Student: Which surface does this minibinder cover on its target, an ArsR/SmtB family transcription factor from Solirubrobacterales?

Target: MPSDEQRPMPDLDLTAAALPPVVVERIADRFKLLSDPTRLRLVNALHVEGELSVGDLVERVGTSYGAVSKQLSLLRAQGVVSRRRDGTRIYYQICDPSLSDLCTAVCEGIRRDWAGWGAALERELTSTKEE

Starting binder: MTKKELMKELEAALNLQLFALEEEEEEEEEDDGYEYVKEANAAIGKSLADIEESLGLEAEEFEAIMVEEYEENDNYKEANAKIFDKVEKKIKAA

This is the structural model for those sequences.
């Protein structure tokens, strides 16, 4: 059995020269998955509710069937979601939380930034009238 | 609704969806692009409901067809043509 644990990565430092090119490309692919708001909304919906059909996802995300299907195809190709067929119905679920973990890490940084941004914005809004 | 009327309704809904999909791929999405998505989704939903009501076919079956063709085809026009053909075959067989 190939083991992903045989070579631990003690830290993921993008400035480290030791990263093989293929690993750099895989890391870039993961960040590309984060770069689409629709795809993030899909992942969030699946994370929160578990298993959902494409119709369910269309309703929750507010985008077209084609767009949802394309984004799910990308997520499936990267091993983030899996598809289950039950008779005539197709359902999707998270099967690899790696994207959710990345999103969580980014959200922590955004939350800290927004706390500072929120204070600055609040000062500006309370000191000037809207036009 | 007749089978011919159902196919015309599906074709119209798929054309709205094609338009909405093309708008979503624009780098500068506008508020009216969101309205096109809402219209397309409503038209698709109505088309599937009408097929189910008229012929007793499950709406989820046609959702699955759409999902599979959009996953398999990078060209939305080609995907729509295949969806239409597959649904037509099922409607004629019903």
């Amino acid at each position: 059995m190939p083991s992903d644990e045989q070579r631990p990565m003690p830290d993921l430092d993008l400035t480290a020269a030791a990263l093989p090119p293929v690993v750099v490309e895989r890391i870039a692919d993961r960040f590309k998955l984060l770069s689409d708001p629709t795809r993030l909304r899909l992942v969030n919906a699946l994370h929160v509710e578990g298993e959902l059909s494409v119709g369910d996802l269309v309703e929750r995300v507010g985008t077209s069937y084609g767009a949802v299907s394309k984004q799910l195809s990308l997520l499936r190709a990267q091993g983030v979601v899996s598809r289950r067929r039950d008779g005539t119905r197709i359902y999707y679920q998270i099967c690899d939380p790696s994207l959710s973990d990345l999103c969580t890490a980014v959200c922590e940084g955004i939350r800290r930034d927004w706390a500072g941004w929120g204070a600055a914005l609040e000062r500006e809004l309370t000191s000037t009238k809207e036009e | 609704m007749t089978k011919k009327e159902l196919m015309k309704e599906l074709e119209a809904a798929l054309n709205l969806q094609l338009f909405a999909l093309e708008e979503e791929e624009e780098e500068e999405e506008e508020d009216d692009g969101y309205e096109y998505v809402k219209e397309a989704n409503a038209a698709i939903g109505k088309s599937l409901a009408d097929i189910e009501e008229s012929l007793g076919l499950e709406a989820e079956e046609f959702e699955a067809i759409m999902v599979e063709e959009y996953e398999e085809n990078d060209n939305y026009k080609e995907a729509n043509a295949k969806i239409f053909d597959k649904v037509e075959k099922k409607i004629k067989a019903a």

Tutor: It covers a helical patch around target Tyr65 and neighbouring strands bearing Ile90 and several arginines. All structures and effects here come from computer predictions, not measurements.

Student: Does aspartate in place of binder Glu61 strengthen, weaken or preserve binding?

Tutor: It weakens it greatly, by this estimate. Glu61, in helix 3, rests against target Thr88, and the mutant has no reliable docking position. The charge is unchanged, so reach may matter.

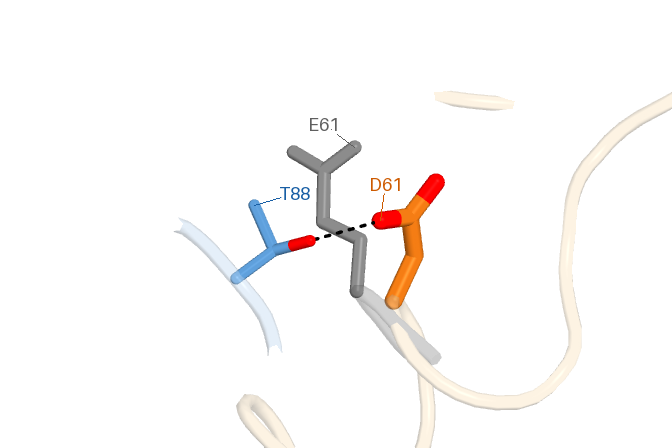
Aspartate in place of Glu61 near Thr88, with the old side chain gray, the new orange and target residues blue. Throughout, dashed lines are the polar contacts of just the one model drawn; the discussion ignores those that don't recur across predictions.

Student: Does the mutant with alanine in place of Leu21 hold on more tightly?

Tutor: Seemingly yes, as modelled. In helix 1, leucine lay against target Gly66 and Ala67, whereas alanine only grazes Ser64. Less bulk may let the binder settle differently: its Glu58 gains a salt bridge to target Arg89, although its Glu24 loses a hydrogen bond to Thr63. This becomes the best design so far.

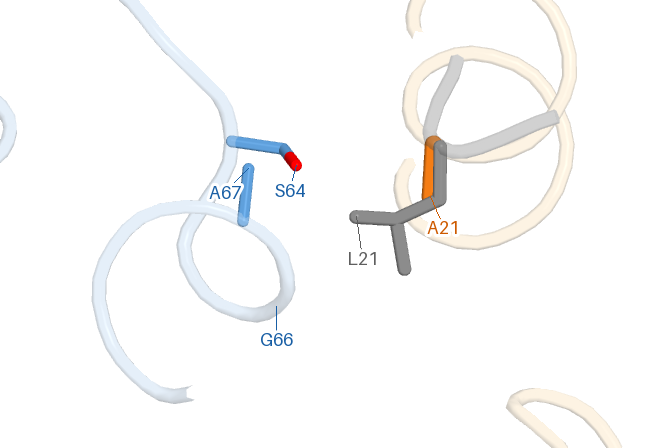
Alanine in place of Leu21, with target Ser64, Gly66 and Ala67.

Student: My colleague thinks aspartate in place of Glu24, with arginine in place of Glu61, binds more poorly than that. Is it true?

Tutor: Yes, far more poorly in the prediction. Glu24, in helix 1, now hydrogen-bonds to the side chain and backbone of target Ser64, while Glu61 meets Thr88. The mutant cannot be placed with confidence, and either shortening or charge reversal could be responsible.

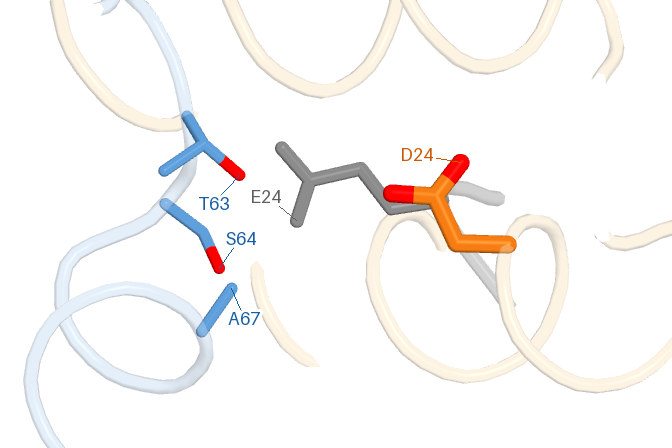
Aspartate in place of Glu24, with target Thr63, Ser64 and Ala67.

Student: If glutamate in place of Ala64 were the only difference, would binding remain the same?

Tutor: No, predicted binding falls sharply, leaving no dependable arrangement. This helix 3 alanine sits against target Ile90, where a long, charged side chain probably cannot fit.

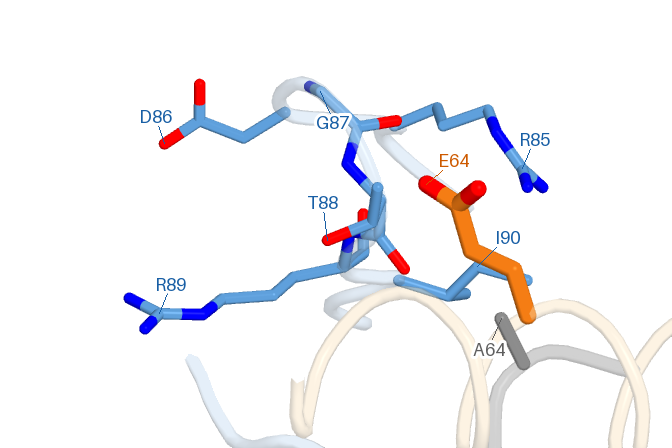
Glutamate in place of Ala64, overlaid on the earlier pose near target Thr88, Arg89 and Ile90.

Student: What is your estimate for aspartate in place of Glu24 plus alanine in place of Val67?

Tutor: Much weaker binding, with uncertain docking. Val67, in helix 3, nestles against target Val54, Ile90 and Tyr92. Shrinking it could leave a gap, but aspartate might also fall short of target Ser64.

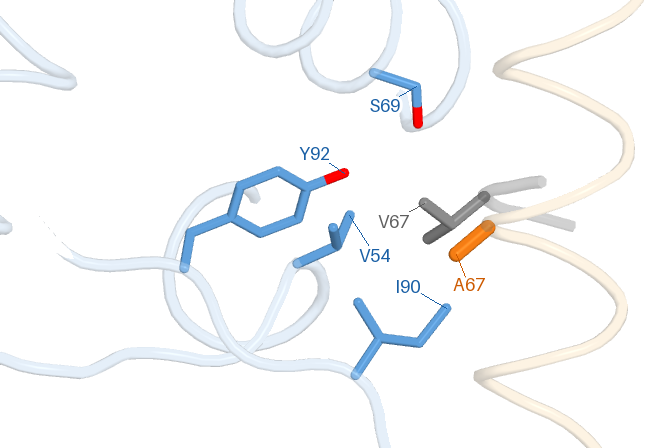
Alanine in place of Val67, overlaid on the earlier pose with target Val54, Ile90 and Tyr92.

Student: Does histidine in place of Glu24, with tryptophan in place of Asn75, tighten the grip?

Tutor: Seemingly not; the predicted grip loosens drastically, and no convincing complex emerges. Asn75, in a loop, had no steady contact, so I suspect the loss of Glu24's bonds to target Ser64, though tryptophan's bulk could contribute.

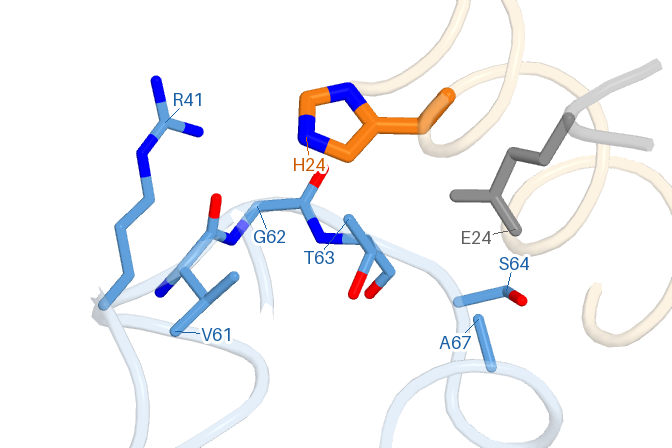
Histidine in place of Glu24, overlaid on the earlier pose near target Thr63 and Ser64.

Student: Is my colleague right that arginine in place of Ala20, with isoleucine in place of Glu61, binds more poorly?

Tutor: Yes, it is predicted to be far worse, with no trustworthy placement. Ala20, in helix 1, just brushes target Ser64, so arginine might crowd it. Branched isoleucine may also be a poor substitute for glutamate against Thr88.

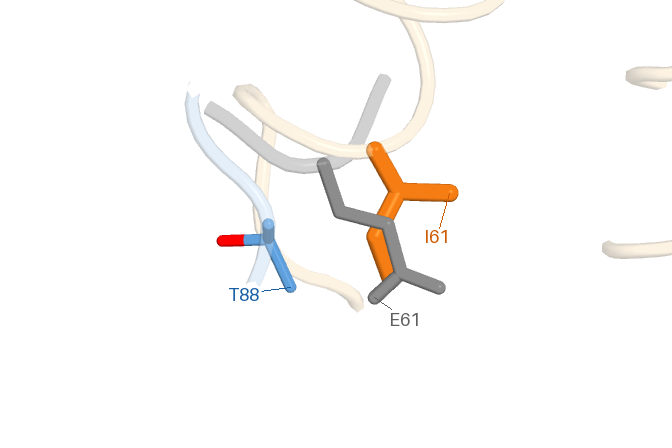
Isoleucine in place of Glu61, beside target Thr88.

Student: With only aspartate in place of Glu58, would binding stay the same?

Tutor: No, it drops steeply in the prediction, and the docking becomes doubtful. This loop glutamate pairs with target Arg89. Aspartate keeps the charge but may be too short for this spot.

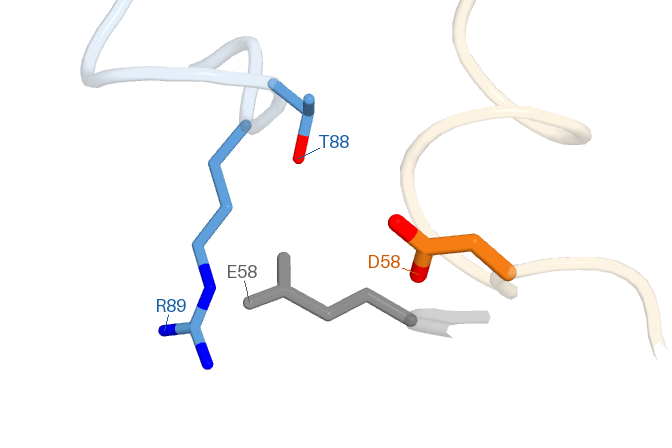
Aspartate in place of Glu58, with target Thr88 and Arg89.

Student: How would you estimate asparagine in place of both Ser54 and Glu60?

Tutor: It strengthens binding, by this estimate, and both mutations are kept. Binder position 54, in helix 2, has no lasting contact either way. In helix 3, Asn60 gives up glutamate's salt bridge to target Arg89 but lies against both Arg89 and Thr88. Glu58 loses its bridge too, so the contacts don't readily explain the gain.

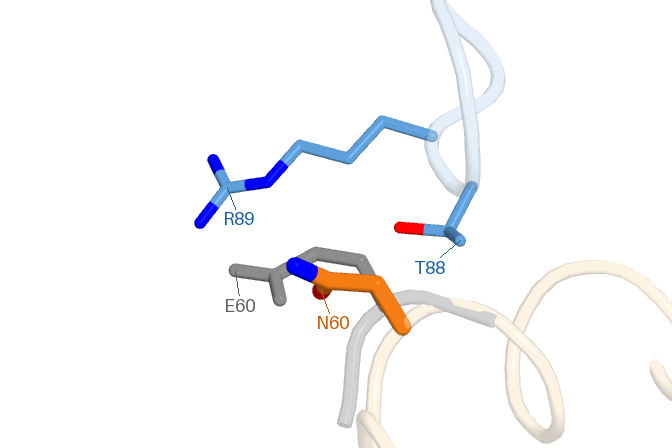
Asparagine in place of Glu60, with target Thr88 and Arg89.

Student: Does alanine in place of Val67, with proline in place of Tyr76, hold more tightly?

Tutor: Seemingly not; its modelled grip loosens. Alanine keeps target Val54 but loses Ile90. In helix 4, proline gives up the ring's contacts with target Gly66 and Lys70. Both losses of packing plausibly matter.

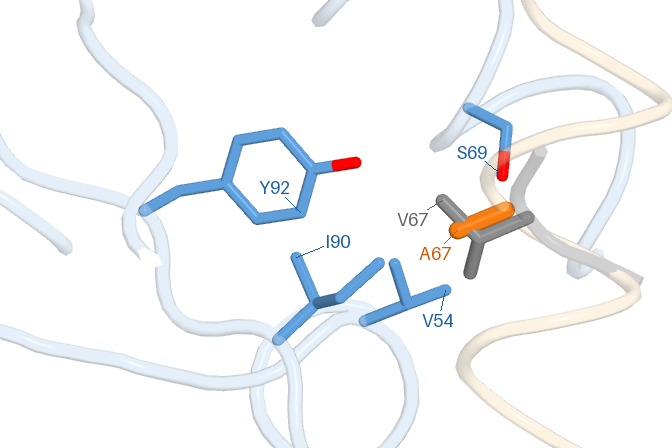
Alanine in place of Val67, with target Val54, Ile90 and Tyr92.

Student: My colleague expects poorer binding from isoleucine in place of Asn41 with histidine in place of Asn75. Do you agree?

Tutor: Yes, much poorer as computed, and the binder's position is unresolved. Asn41, in helix 2, touches target Val58 and hydrogen-bonds to the backbone of Thr63, a bond isoleucine's side chain cannot make. Asn75 only skims target Lys70, but its mutation may contribute.

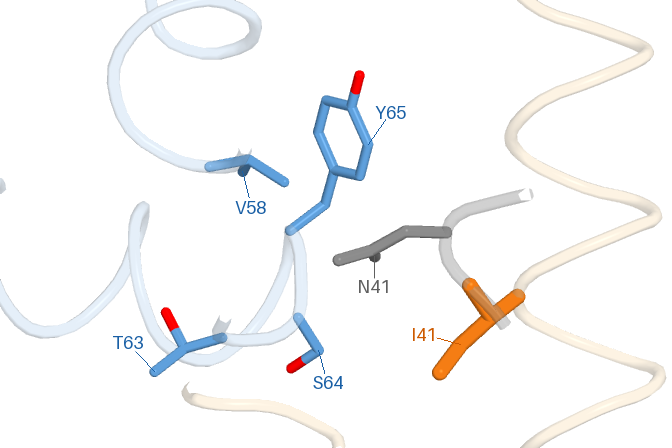
Isoleucine in place of Asn41, overlaid on the earlier pose with target Val58 and Thr63.

Student: Would binding be unchanged with threonine in place of Glu24 and tyrosine in place of Asp74?

Tutor: No, it is expected to decrease. Threonine hardly reaches target Thr63 and loses the bonds to Ser64, while loop position 74 keeps its backbone hydrogen bond to target Lys70. That points toward threonine, and new bonds to target Thr88 and Arg89 apparently don't compensate.

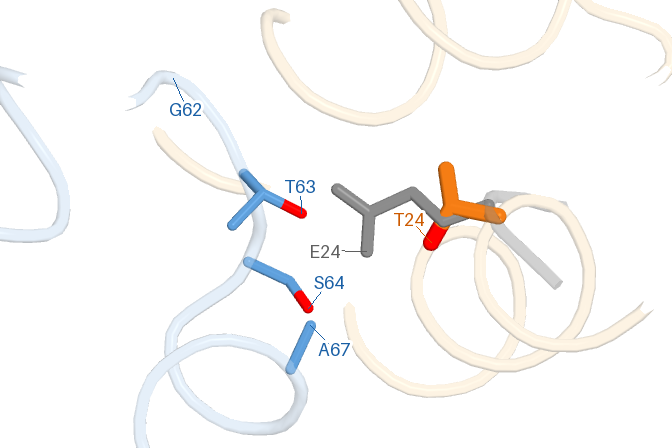
Threonine in place of Glu24, with target Thr63 and Ser64.

Student: Does phenylalanine in place of Tyr76 strengthen, weaken or preserve binding?

Tutor: It roughly preserves it, by this estimate. Either ring lies against target Gly66 and Lys70, so the hydroxyl seems dispensable. Without a clear gain, tyrosine stays.

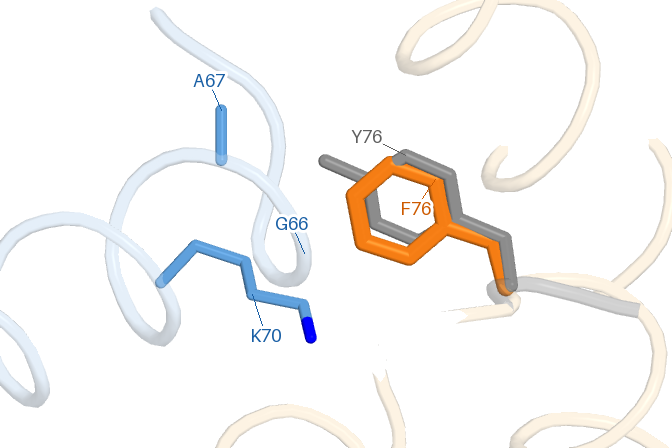
Phenylalanine in place of Tyr76, with target Gly66 and Lys70.

Student: Is the hold tighter with histidine in place of Ala21 and isoleucine in place of Asn41?

Tutor: Seemingly not; it is predicted to be far looser, with no credible docking. Isoleucine again removes the side chain that bonds to target Thr63, and histidine restores bulk where trimming helped. Either could be the cause.

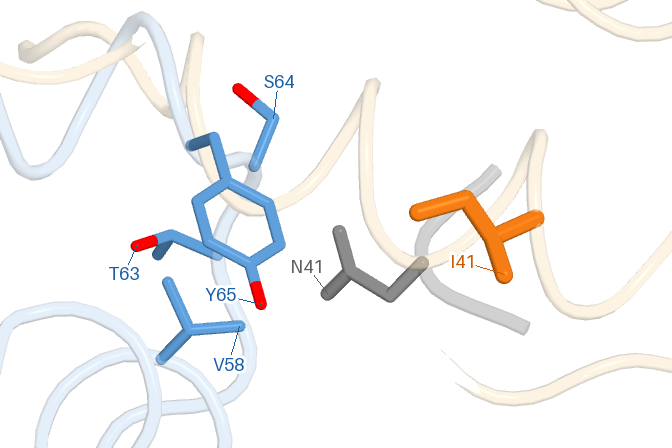
Isoleucine in place of Asn41, overlaid on the earlier pose near target Val58, Thr63 and Tyr65.

Student: Does leucine in place of Tyr70 bind more poorly, as my colleague thinks?

Tutor: Yes, by a wide predicted margin. This helix 3 ring lies against target Tyr65 and Gly66, whereas leucine meets Ser69 instead. Binder Glu24 and Asn60 also lose contacts, suggesting that the broad ring helps seat the whole binder.

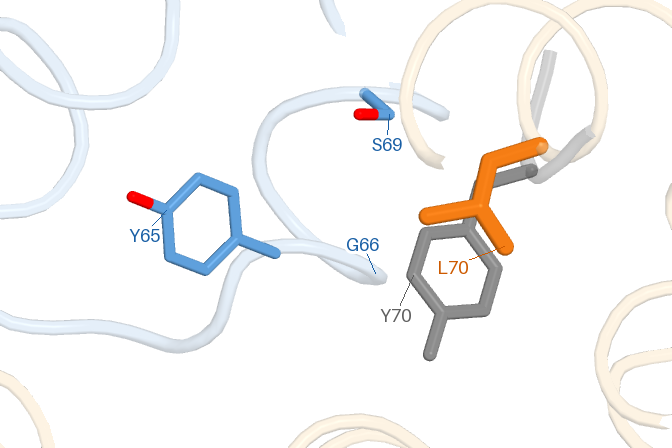
Leucine in place of Tyr70, with target Tyr65, Gly66 and Ser69.

Student: If lysine in place of Gly45 and aspartate in place of Glu68 were the only differences, would binding remain the same?

Tutor: No, predicted binding increases, making this the best design so far. In helix 2, lysine forms a salt bridge with target Glu59 where glycine made no steady contact. In helix 3, aspartate leaves target Ile90 but pairs with Arg83 as well as Arg85. Either improvement in charge pairing could account for the gain.

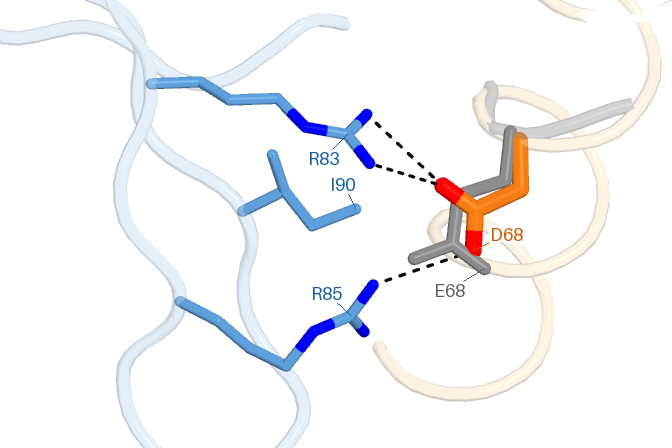
Aspartate in place of Glu68, with target Arg83, Arg85 and Ile90.

Student: What is your estimate for aspartate in place of Glu29 with histidine in place of Val67?

Tutor: Stronger binding, by this estimate, so both are kept. Loop position 29 has no stable contact before or after. Histidine retains valine's contacts with target Val54 and Ile90, reaches Leu72, and hydrogen-bonds to Ser69 and Tyr92. Filling this partly polar pocket is the likely benefit, although binder Asp68 loses its bridge to Arg83.

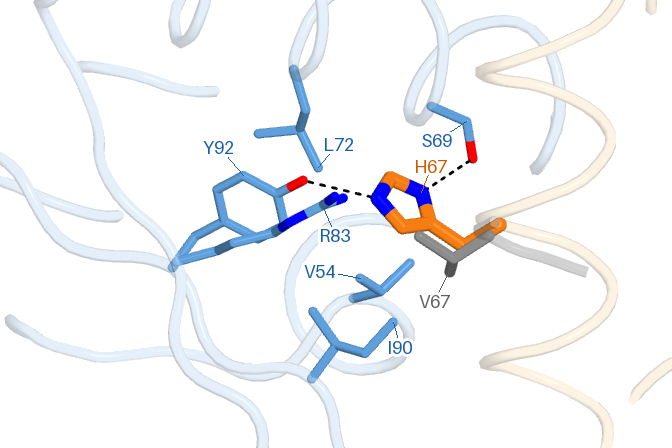
Histidine in place of Val67, with target Val54, Ser69, Leu72, Ile90 and Tyr92.

Student: Which design is best overall?

Tutor: That last mutant, which has a confident modelled interface and is predicted to bind far better than the start.

Its sequence: MTKKELMKELEAALNLQLFAAEEEEEEEDEDDGYEYVKEANAAIKKSLADIEENLGLEANEFEAIMHDEYEENDNYKEANAKIFDKVEKKIKAA

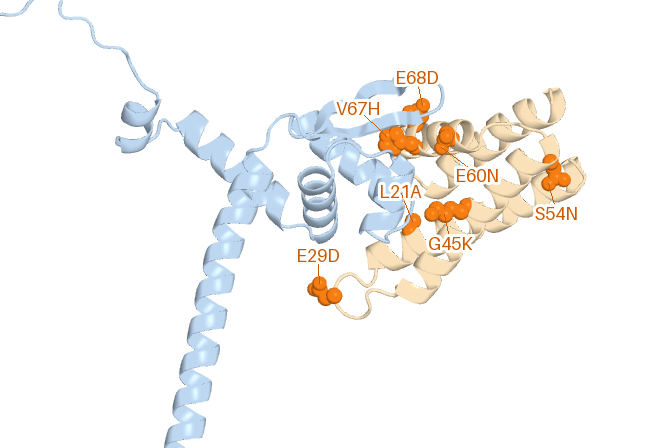
The final complex, with the target pale blue, the binder pale orange and side chains that differ from the start as orange spheres.

Student: So what does this target want from a binder?

Tutor: The predictions favor aromatic rings at binder position 70, against target Tyr65, and at 76, against Lys70. At 67 they favor histidine, which both packs and hydrogen-bonds. Binder Glu24 and Asn41 supply hydrogen bonds to the target's Thr63–Ser64 loop, and Glu58, Asn60 and Glu61 meet its Thr88–Arg89 stretch. Charges should be complementary: binder Lys45 for target Glu59, and binder Asp68 and Glu71 for Arg85, Arg76 and Arg83.

The predictions argue against bulk at binder positions 21 and 64, shortening Glu58 or Glu61, and leucine at 70. Replacing Glu24 or Asn41 also looks unfavorable, though those mutations only appear alongside others.